Side-chain replacements in a minibinder against N5-carboxyaminoimidazole ribonucleotide mutase

The target was bacterial N5-carboxyaminoimidazole ribonucleotide mutase.

Target sequence: MSDTSAPRVGIIMGSLSDWETMQNASATLEALGVACETKVVSAHRTPDLLFDYAAKAESRGLEVIIAGAGGAAHLPGMCAAKTLLPVLGVPVESKVLRGVDSLLSIVQMPAGVPVATFAIGKAGAINAALFAAQILARRDPAVRAALARHRDDQTRSVLDRPDPRGTSS

Starting binder sequence: LTMLEKELIIMTFINRVYSLGANSDDVTYEEIEKGAEGMKKIVEELFNEEEAEIYKETLDDVVDQFDWQLNERKEIRGE

A model of the two together, with the target as the first chain:
Amino acid sequence: MSDTSAPRVGIIMGSLSDWETMQNASATLEALGVACETKVVSAHRTPDLLFDYAAKAESRGLEVIIAGAGGAAHLPGMCAAKTLLPVLGVPVESKVLRGVDSLLSIVQMPAGVPVATFAIGKAGAINAALFAAQILARRDPAVRAALARHRDDQTRSVLDRPDPRGTSS
Amino acid sequence: LTMLEKELIIMTFINRVYSLGANSDDVTYEEIEKGAEGMKKIVEELFNEEEAEIYKETLDDVVDQFDWQLNERKEIRGE
């Protein structure tokens, strides 16, 4: 019954330099068996491409968009303004202020156009992917099962090292 | 001042500007632009020449983002 070849999550980013961070979202979704696509879309340099992507995403079968950007990061907000799909924002680490500027520009959205915003960097990319999967799991038992297995693997890792002060030997 | 203390000064300004852009109707682009110019003078005092240029560029980007926030609020309201 599942159609696993068509992407369900879109992962967009403002420049190729964001890929080092954003590939963690792609890898996480792939490990969960969730089809995704990745695309570089500059809010400043290619705003028409961004608006077209956001406007057509739902009709193309996307259910969630993950948007990563660094610096004064217009991309997630501009995307969120043009779609009803959930937009998950990942602040990418920047040379200046180590991504706090990214975080502030993404999370500080005007009322009416939310961007769900995650931690700066790799942790945020992973958690955005997990959150996207949680959204899909509400109506998709296969994704729910994959998330449950993911949680079980995390639990097993903790049980193998139960005392954080001790060494496992 | 340590680098961390200098960064906190800049971060505080940035957070204030973005919060005003998201939440306030009473602050104009011109007021924020003047505030950013004042911060550039502080940046020149706090940082060496190379660092100061980077932060001044960041402050210009912050003003541009604030302008975007104002325009986005108009679009949301249908103005």

Structures and outcomes were computed rather than measured, each effect coming from a comparison of modelled interfaces.

The first mutant, p.Met11Leu, outperformed the starting binder in silico and became the baseline. In helix 1 of the binder, both methionine and leucine rested against target Leu97 and Val100. The unchanged partners did not explain the gain, although leucine, being less flexible, may have covered this nonpolar patch at a smaller cost in conformational freedom.

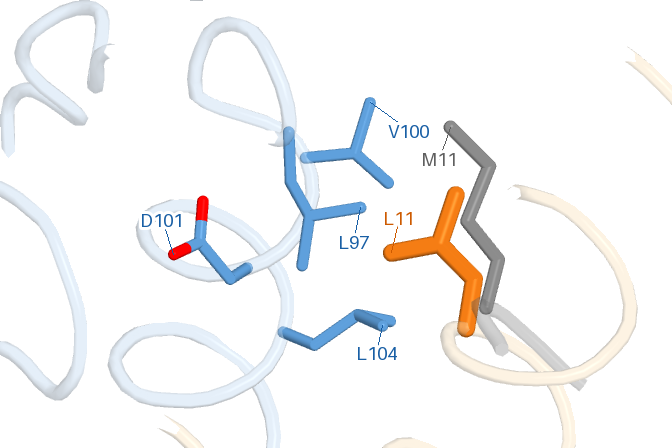
The p.Met11Leu site, with the old side chain in gray, the new one in orange, and target Leu97, Val100, Asp101 and Leu104 in blue. Dashes in these pictures mark polar contacts in a single prediction; the text goes by what most predictions agree on, which may be fewer bonds.

With p.Tyr55Leu, in helix 3, predicted affinity was higher than for the baseline, and the replacement was kept. Leucine preserved the packing against target Val96 and Leu97 but gave up the tyrosine's hydrogen bond to the Val96 backbone. Elsewhere, binder Glu51 met target Val96, binder Ile54 met target Lys95, and binder Asp61 gained a backbone hydrogen bond with target His74. The smaller side chain may have let the helix settle more closely.

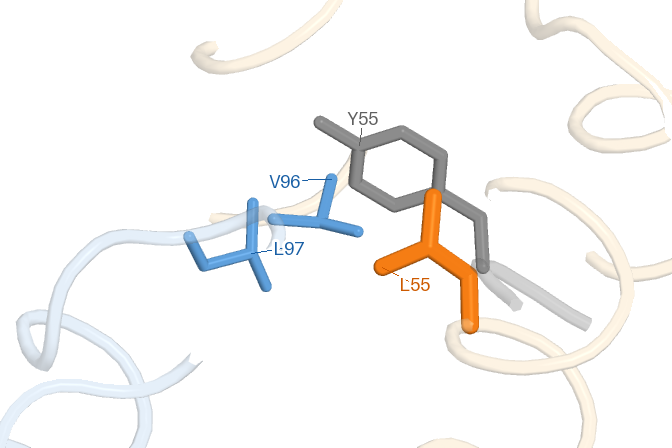
The p.Tyr55Leu replacement beside target Val96 and Leu97.

The helix 3 mutant p.Asp64Ser performed about as well as the baseline in silico and was not retained. Aspartate and serine each only grazed target His74, suggesting that the negative charge at this peripheral position mattered little.

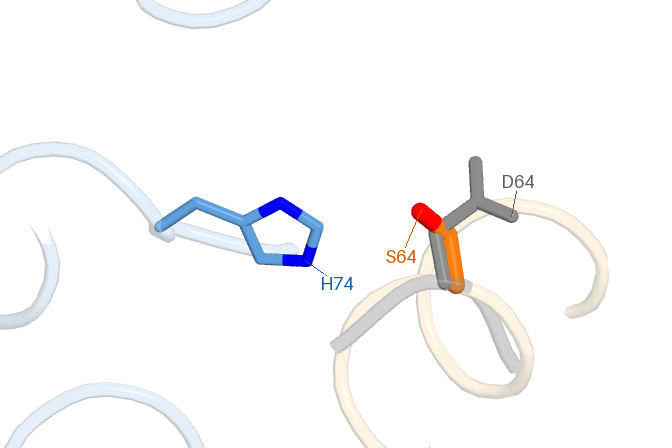
The p.Asp64Ser replacement with target His74.

Predicted affinity was essentially unchanged by p.Asp61Leu, a turn earlier in the same helix, so aspartate stayed. Leucine maintained contact with target Ala72 and reached target His44, but the backbone hydrogen bond with target His74 disappeared. The added packing may have offset the lost bond.

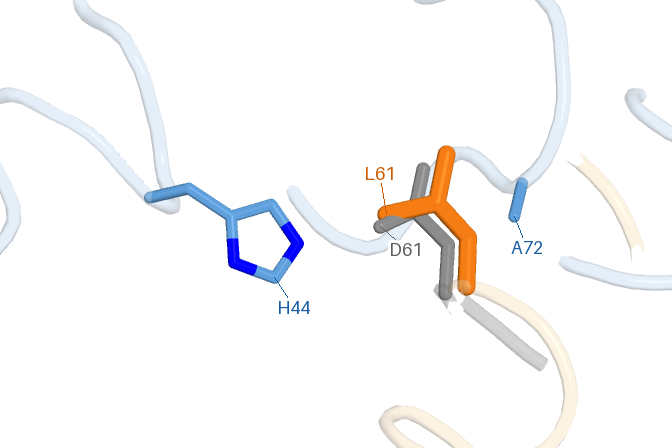
The p.Asp61Leu replacement with target His44 and Ala72.

An aromatic replacement at that position, p.Asp61Trp, came out level with the baseline in silico and was set aside. Tryptophan also lay against target His44 and Ala72, while binder positions 61 and 65 lost their backbone hydrogen bonds with target His74. Position 61 thus seemed to accept very different side chains, with no net reward for reaching His44.

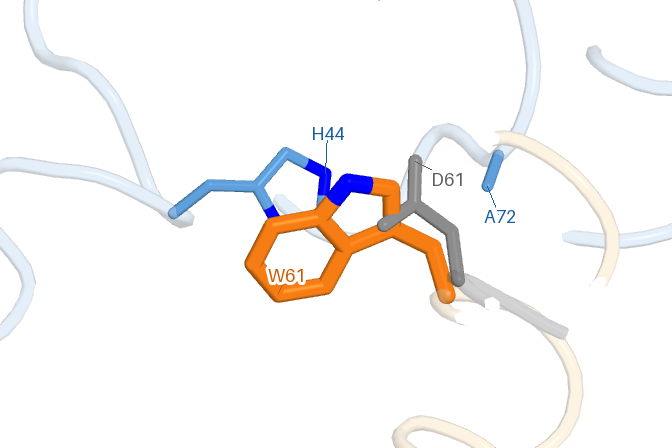
Target His44 and Ala72 around the p.Asp61Trp site.

The p.Gln69Arg mutant was expected to bind about as strongly as the baseline and was not carried forward. From helix 3, glutamine had donated a hydrogen bond to the backbone of target Gln108, and arginine bonded to the backbone of target Ser105 as well. However, binder Gln65 lost its own bond to that Ser105 backbone, and binder Asp61 and Gln65 lost their backbone bonds with target His74. Arginine apparently rearranged the polar network without improving it.

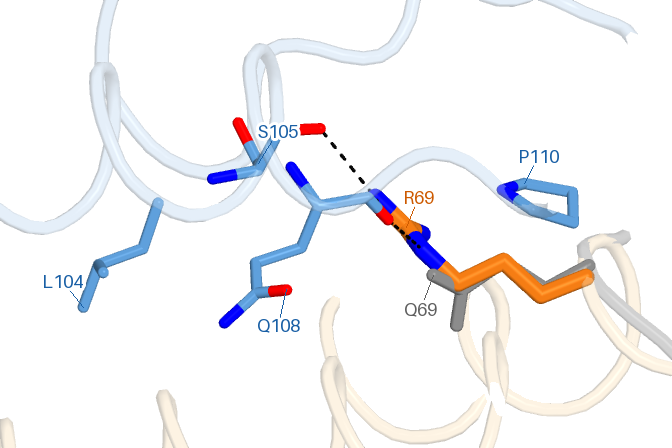
The p.Gln69Arg replacement among target Leu104, Ser105, Gln108 and Pro110.

In helix 1, p.Glu7Gln gave a higher predicted affinity and entered the baseline. Glutamine lay against target Leu97, as glutamate had, and added a hydrogen bond to the backbone of target Val96. An amide can donate to a backbone carbonyl, whereas a charged carboxylate cannot, which probably accounted for the gain between side chains of nearly equal size.

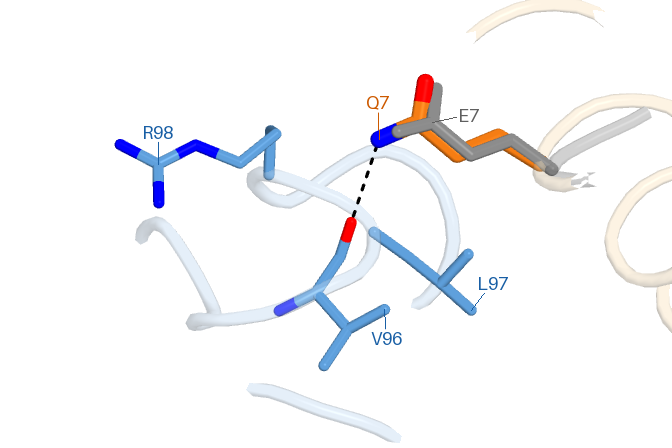
The p.Glu7Gln replacement beside target Val96, Leu97 and Arg98.

The double mutant carrying p.Glu51Met and p.Leu55Trp underperformed the baseline in silico by a wide margin and was discarded. In helix 3, binder Glu51 had contacted target Val96, and binder Leu55 had contacted target Val96 and Leu97. The mutant could not be placed reliably on the target, so its contacts were unknown. Tryptophan may have been too bulky where leucine had already surpassed tyrosine, but neither replacement was tested alone.

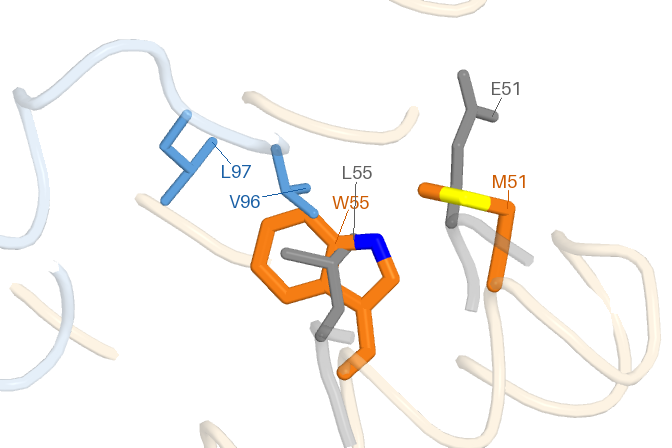
The p.Leu55Trp and p.Glu51Met replacements with target Val96 and Leu97.

Near the end of helix 3, p.Ile76Leu made no appreciable difference to predicted affinity, and isoleucine remained. It had only brushed target Ala111 and Val113, and leucine made similarly faint contact with these and target Gly112. So loose a fit probably could not discriminate between the isomers.

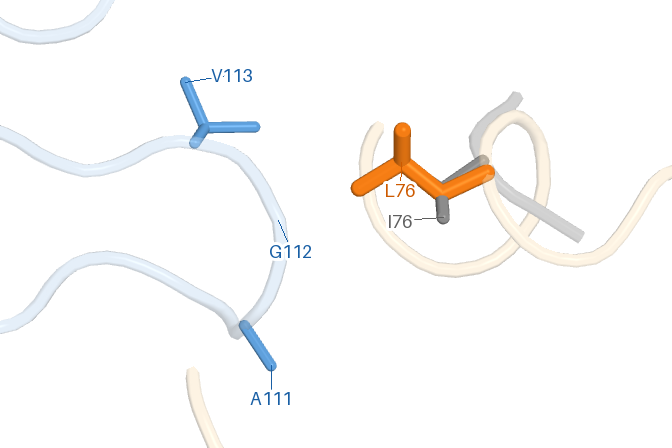
The p.Ile76Leu site with target Ala111, Gly112 and Val113.

The helix 1 mutant p.Tyr18Leu was expected to be a stronger binder and became the new baseline. Leucine packed against the same target residues as tyrosine, namely Leu104, Ser105 and Gln108, while binder Asp61 and Gln65 lost their backbone hydrogen bonds with target His74. These contacts offered no clear reason for the improvement. A compact aliphatic group may simply have fitted the surface better than a phenol ring.

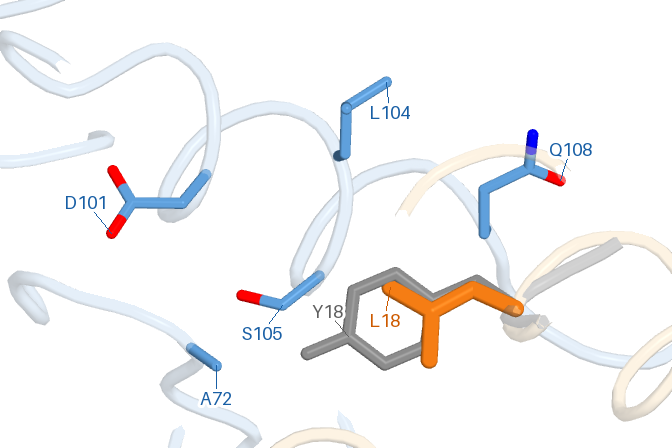
The p.Tyr18Leu replacement among target Ala72, Asp101, Leu104, Ser105 and Gln108.

With p.Leu18Asp at the same site, predicted affinity was far lower, and leucine was retained. Aspartate still touched target Gln108 and formed a hydrogen bond to target Ser105, but it no longer packed against target Leu104. Further hydrogen bonds appeared, a backbone bond between binder Asn15 and target Gln108 and another between binder Gln65 and target His74. They evidently did not repay the lost nonpolar contact and the likely cost of stripping water from a carboxylate.

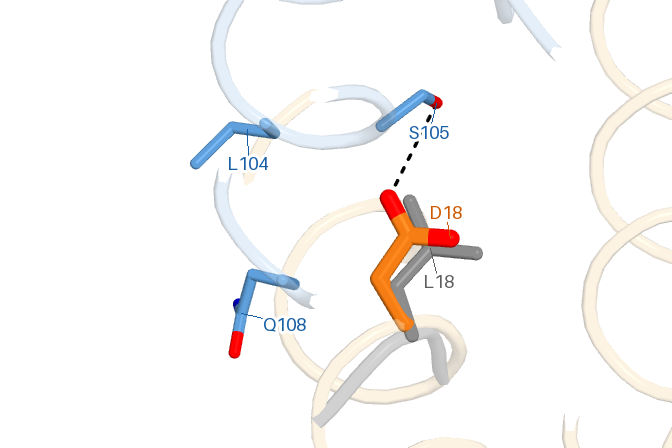
Target Leu104, Ser105 and Gln108 around the p.Leu18Asp site.

The p.Phe47Ala mutant, altered in a binder loop, underperformed the baseline in silico and was dropped. Phenylalanine had leaned on target Val96, whereas alanine made no lasting contact with the target. Removing the ring probably left that valine less well covered and may also have loosened the binder's own packing.

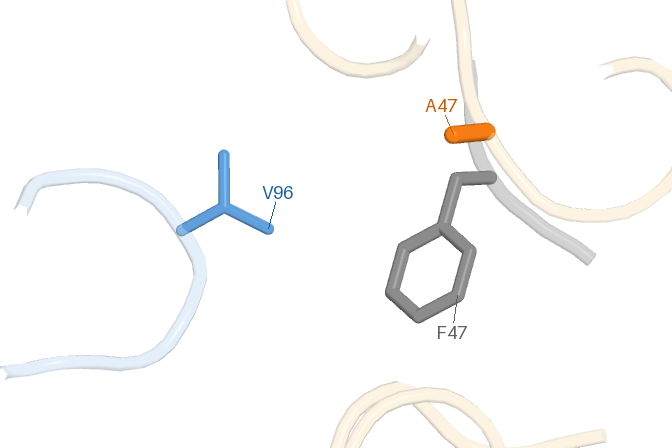
The p.Phe47Ala replacement beside target Val96.

The conservative helix 3 replacement p.Arg73Lys left predicted affinity about where it was and was not adopted. Both side chains lay against target Pro110, suggesting that this contact relied on their shared aliphatic stalk more than on the particular charged tip.

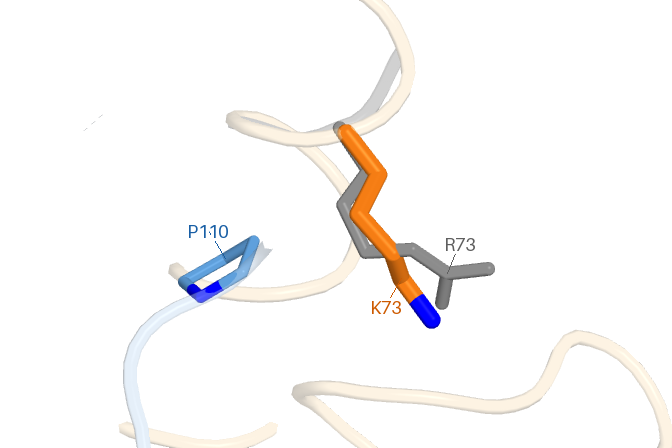
The p.Arg73Lys replacement with target Pro110.

Made together, p.Ile10Val in helix 1 and p.Glu72Leu in helix 3 outperformed the baseline in silico, and both were kept. Valine settled against target Leu97, which isoleucine had only skimmed. Leucine retained the glutamate's contact with target Val113 and added target Pro110. Binder Ala22 also reached that proline, while binder Leu18 drew away from target Ser105. Exchanging a charge for a hydrocarbon beside this nonpolar loop plausibly helped, but the contributions of the two replacements were not separated.

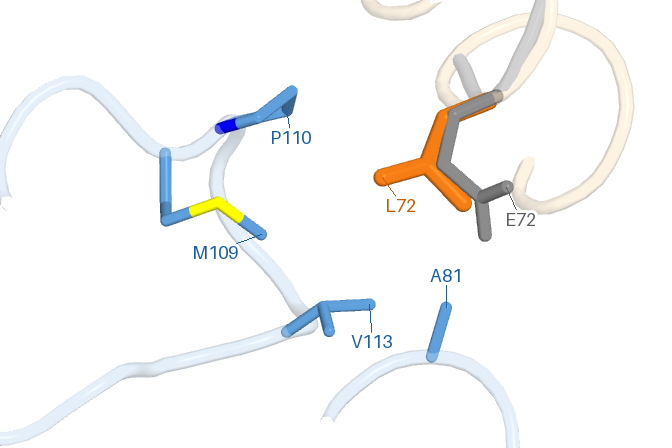
The p.Glu72Leu replacement among target Ala81, Met109, Pro110 and Val113.

The p.Val10Ala mutant was expected to be neither a stronger nor a weaker binder than the baseline, so valine stayed. Alanine scarcely reached target Leu97, against which valine had packed. Close contact from position 10 therefore seemed dispensable, which hinted, without proof, that binder Leu72 had mattered more in the preceding pair.

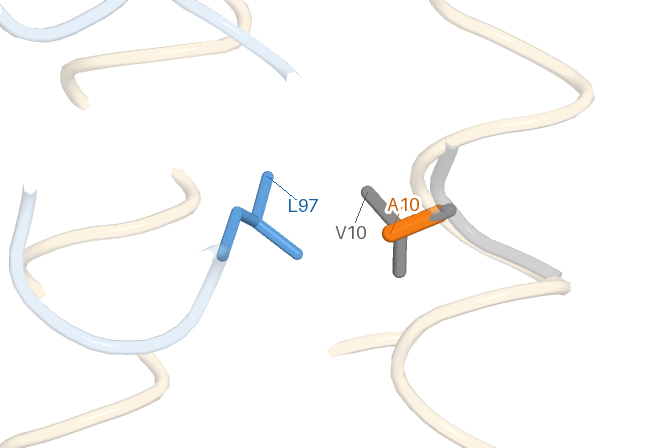
The p.Val10Ala replacement beside target Leu97.

The best design of the series combined p.Glu7Gln, p.Ile10Val, p.Met11Leu, p.Tyr18Leu, p.Tyr55Leu and p.Glu72Leu. Its predicted affinity was far higher than that of the starting binder, and its interface was modelled with confidence.

Final binder sequence: LTMLEKQLIVLTFINRVLSLGANSDDVTYEEIEKGAEGMKKIVEELFNEEEAEILKETLDDVVDQFDWQLNLRKEIRGE

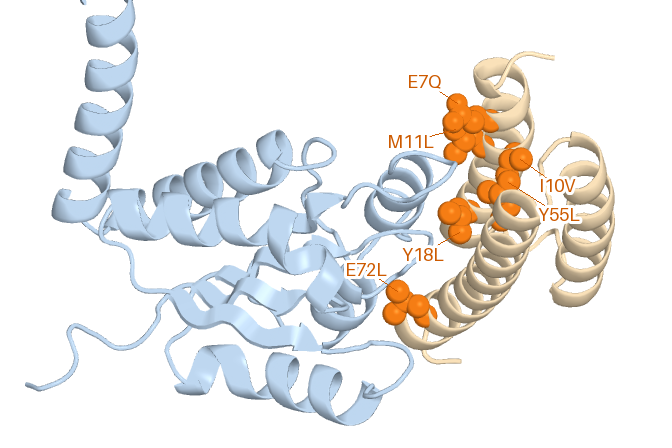
The whole final complex, with the target in pale blue, the binder in pale orange and the side chains that differ from the start as orange spheres.

Overall, the predictions favored nonpolar coverage of three target regions. Around target Val96, Leu97 and Val100, they preferred leucine at binder positions 11 and 55 and phenylalanine over alanine at 47, supported by a hydrogen-bond donor, glutamine, at 7. Against target Leu104, they preferred leucine at binder position 18. At target Pro110 and Val113, the best design placed binder Leu72, although its benefit was seen only together with binder Val10.

In the final model, binder Asn15 and Gln69 also formed hydrogen bonds with target Gln108, binder Gln65 bonded to target Ser105, and binder Trp68 covered target His74, Gly77, Met78 and Met109. Amides and a large aromatic ring appeared to suit these sites, though only position 69 was varied. Binder positions 61, 64, 69, 73 and 76 tolerated the replacements tried without benefit, as did position 10 with alanine. The predictions argued against aspartate at 18, tyrosine at 18 or 55, truncation at 47, and methionine at 51 paired with tryptophan at 55. They favored well-fitted hydrophobic side chains, and extra hydrogen bonds did not make up for a charge placed against a nonpolar surface.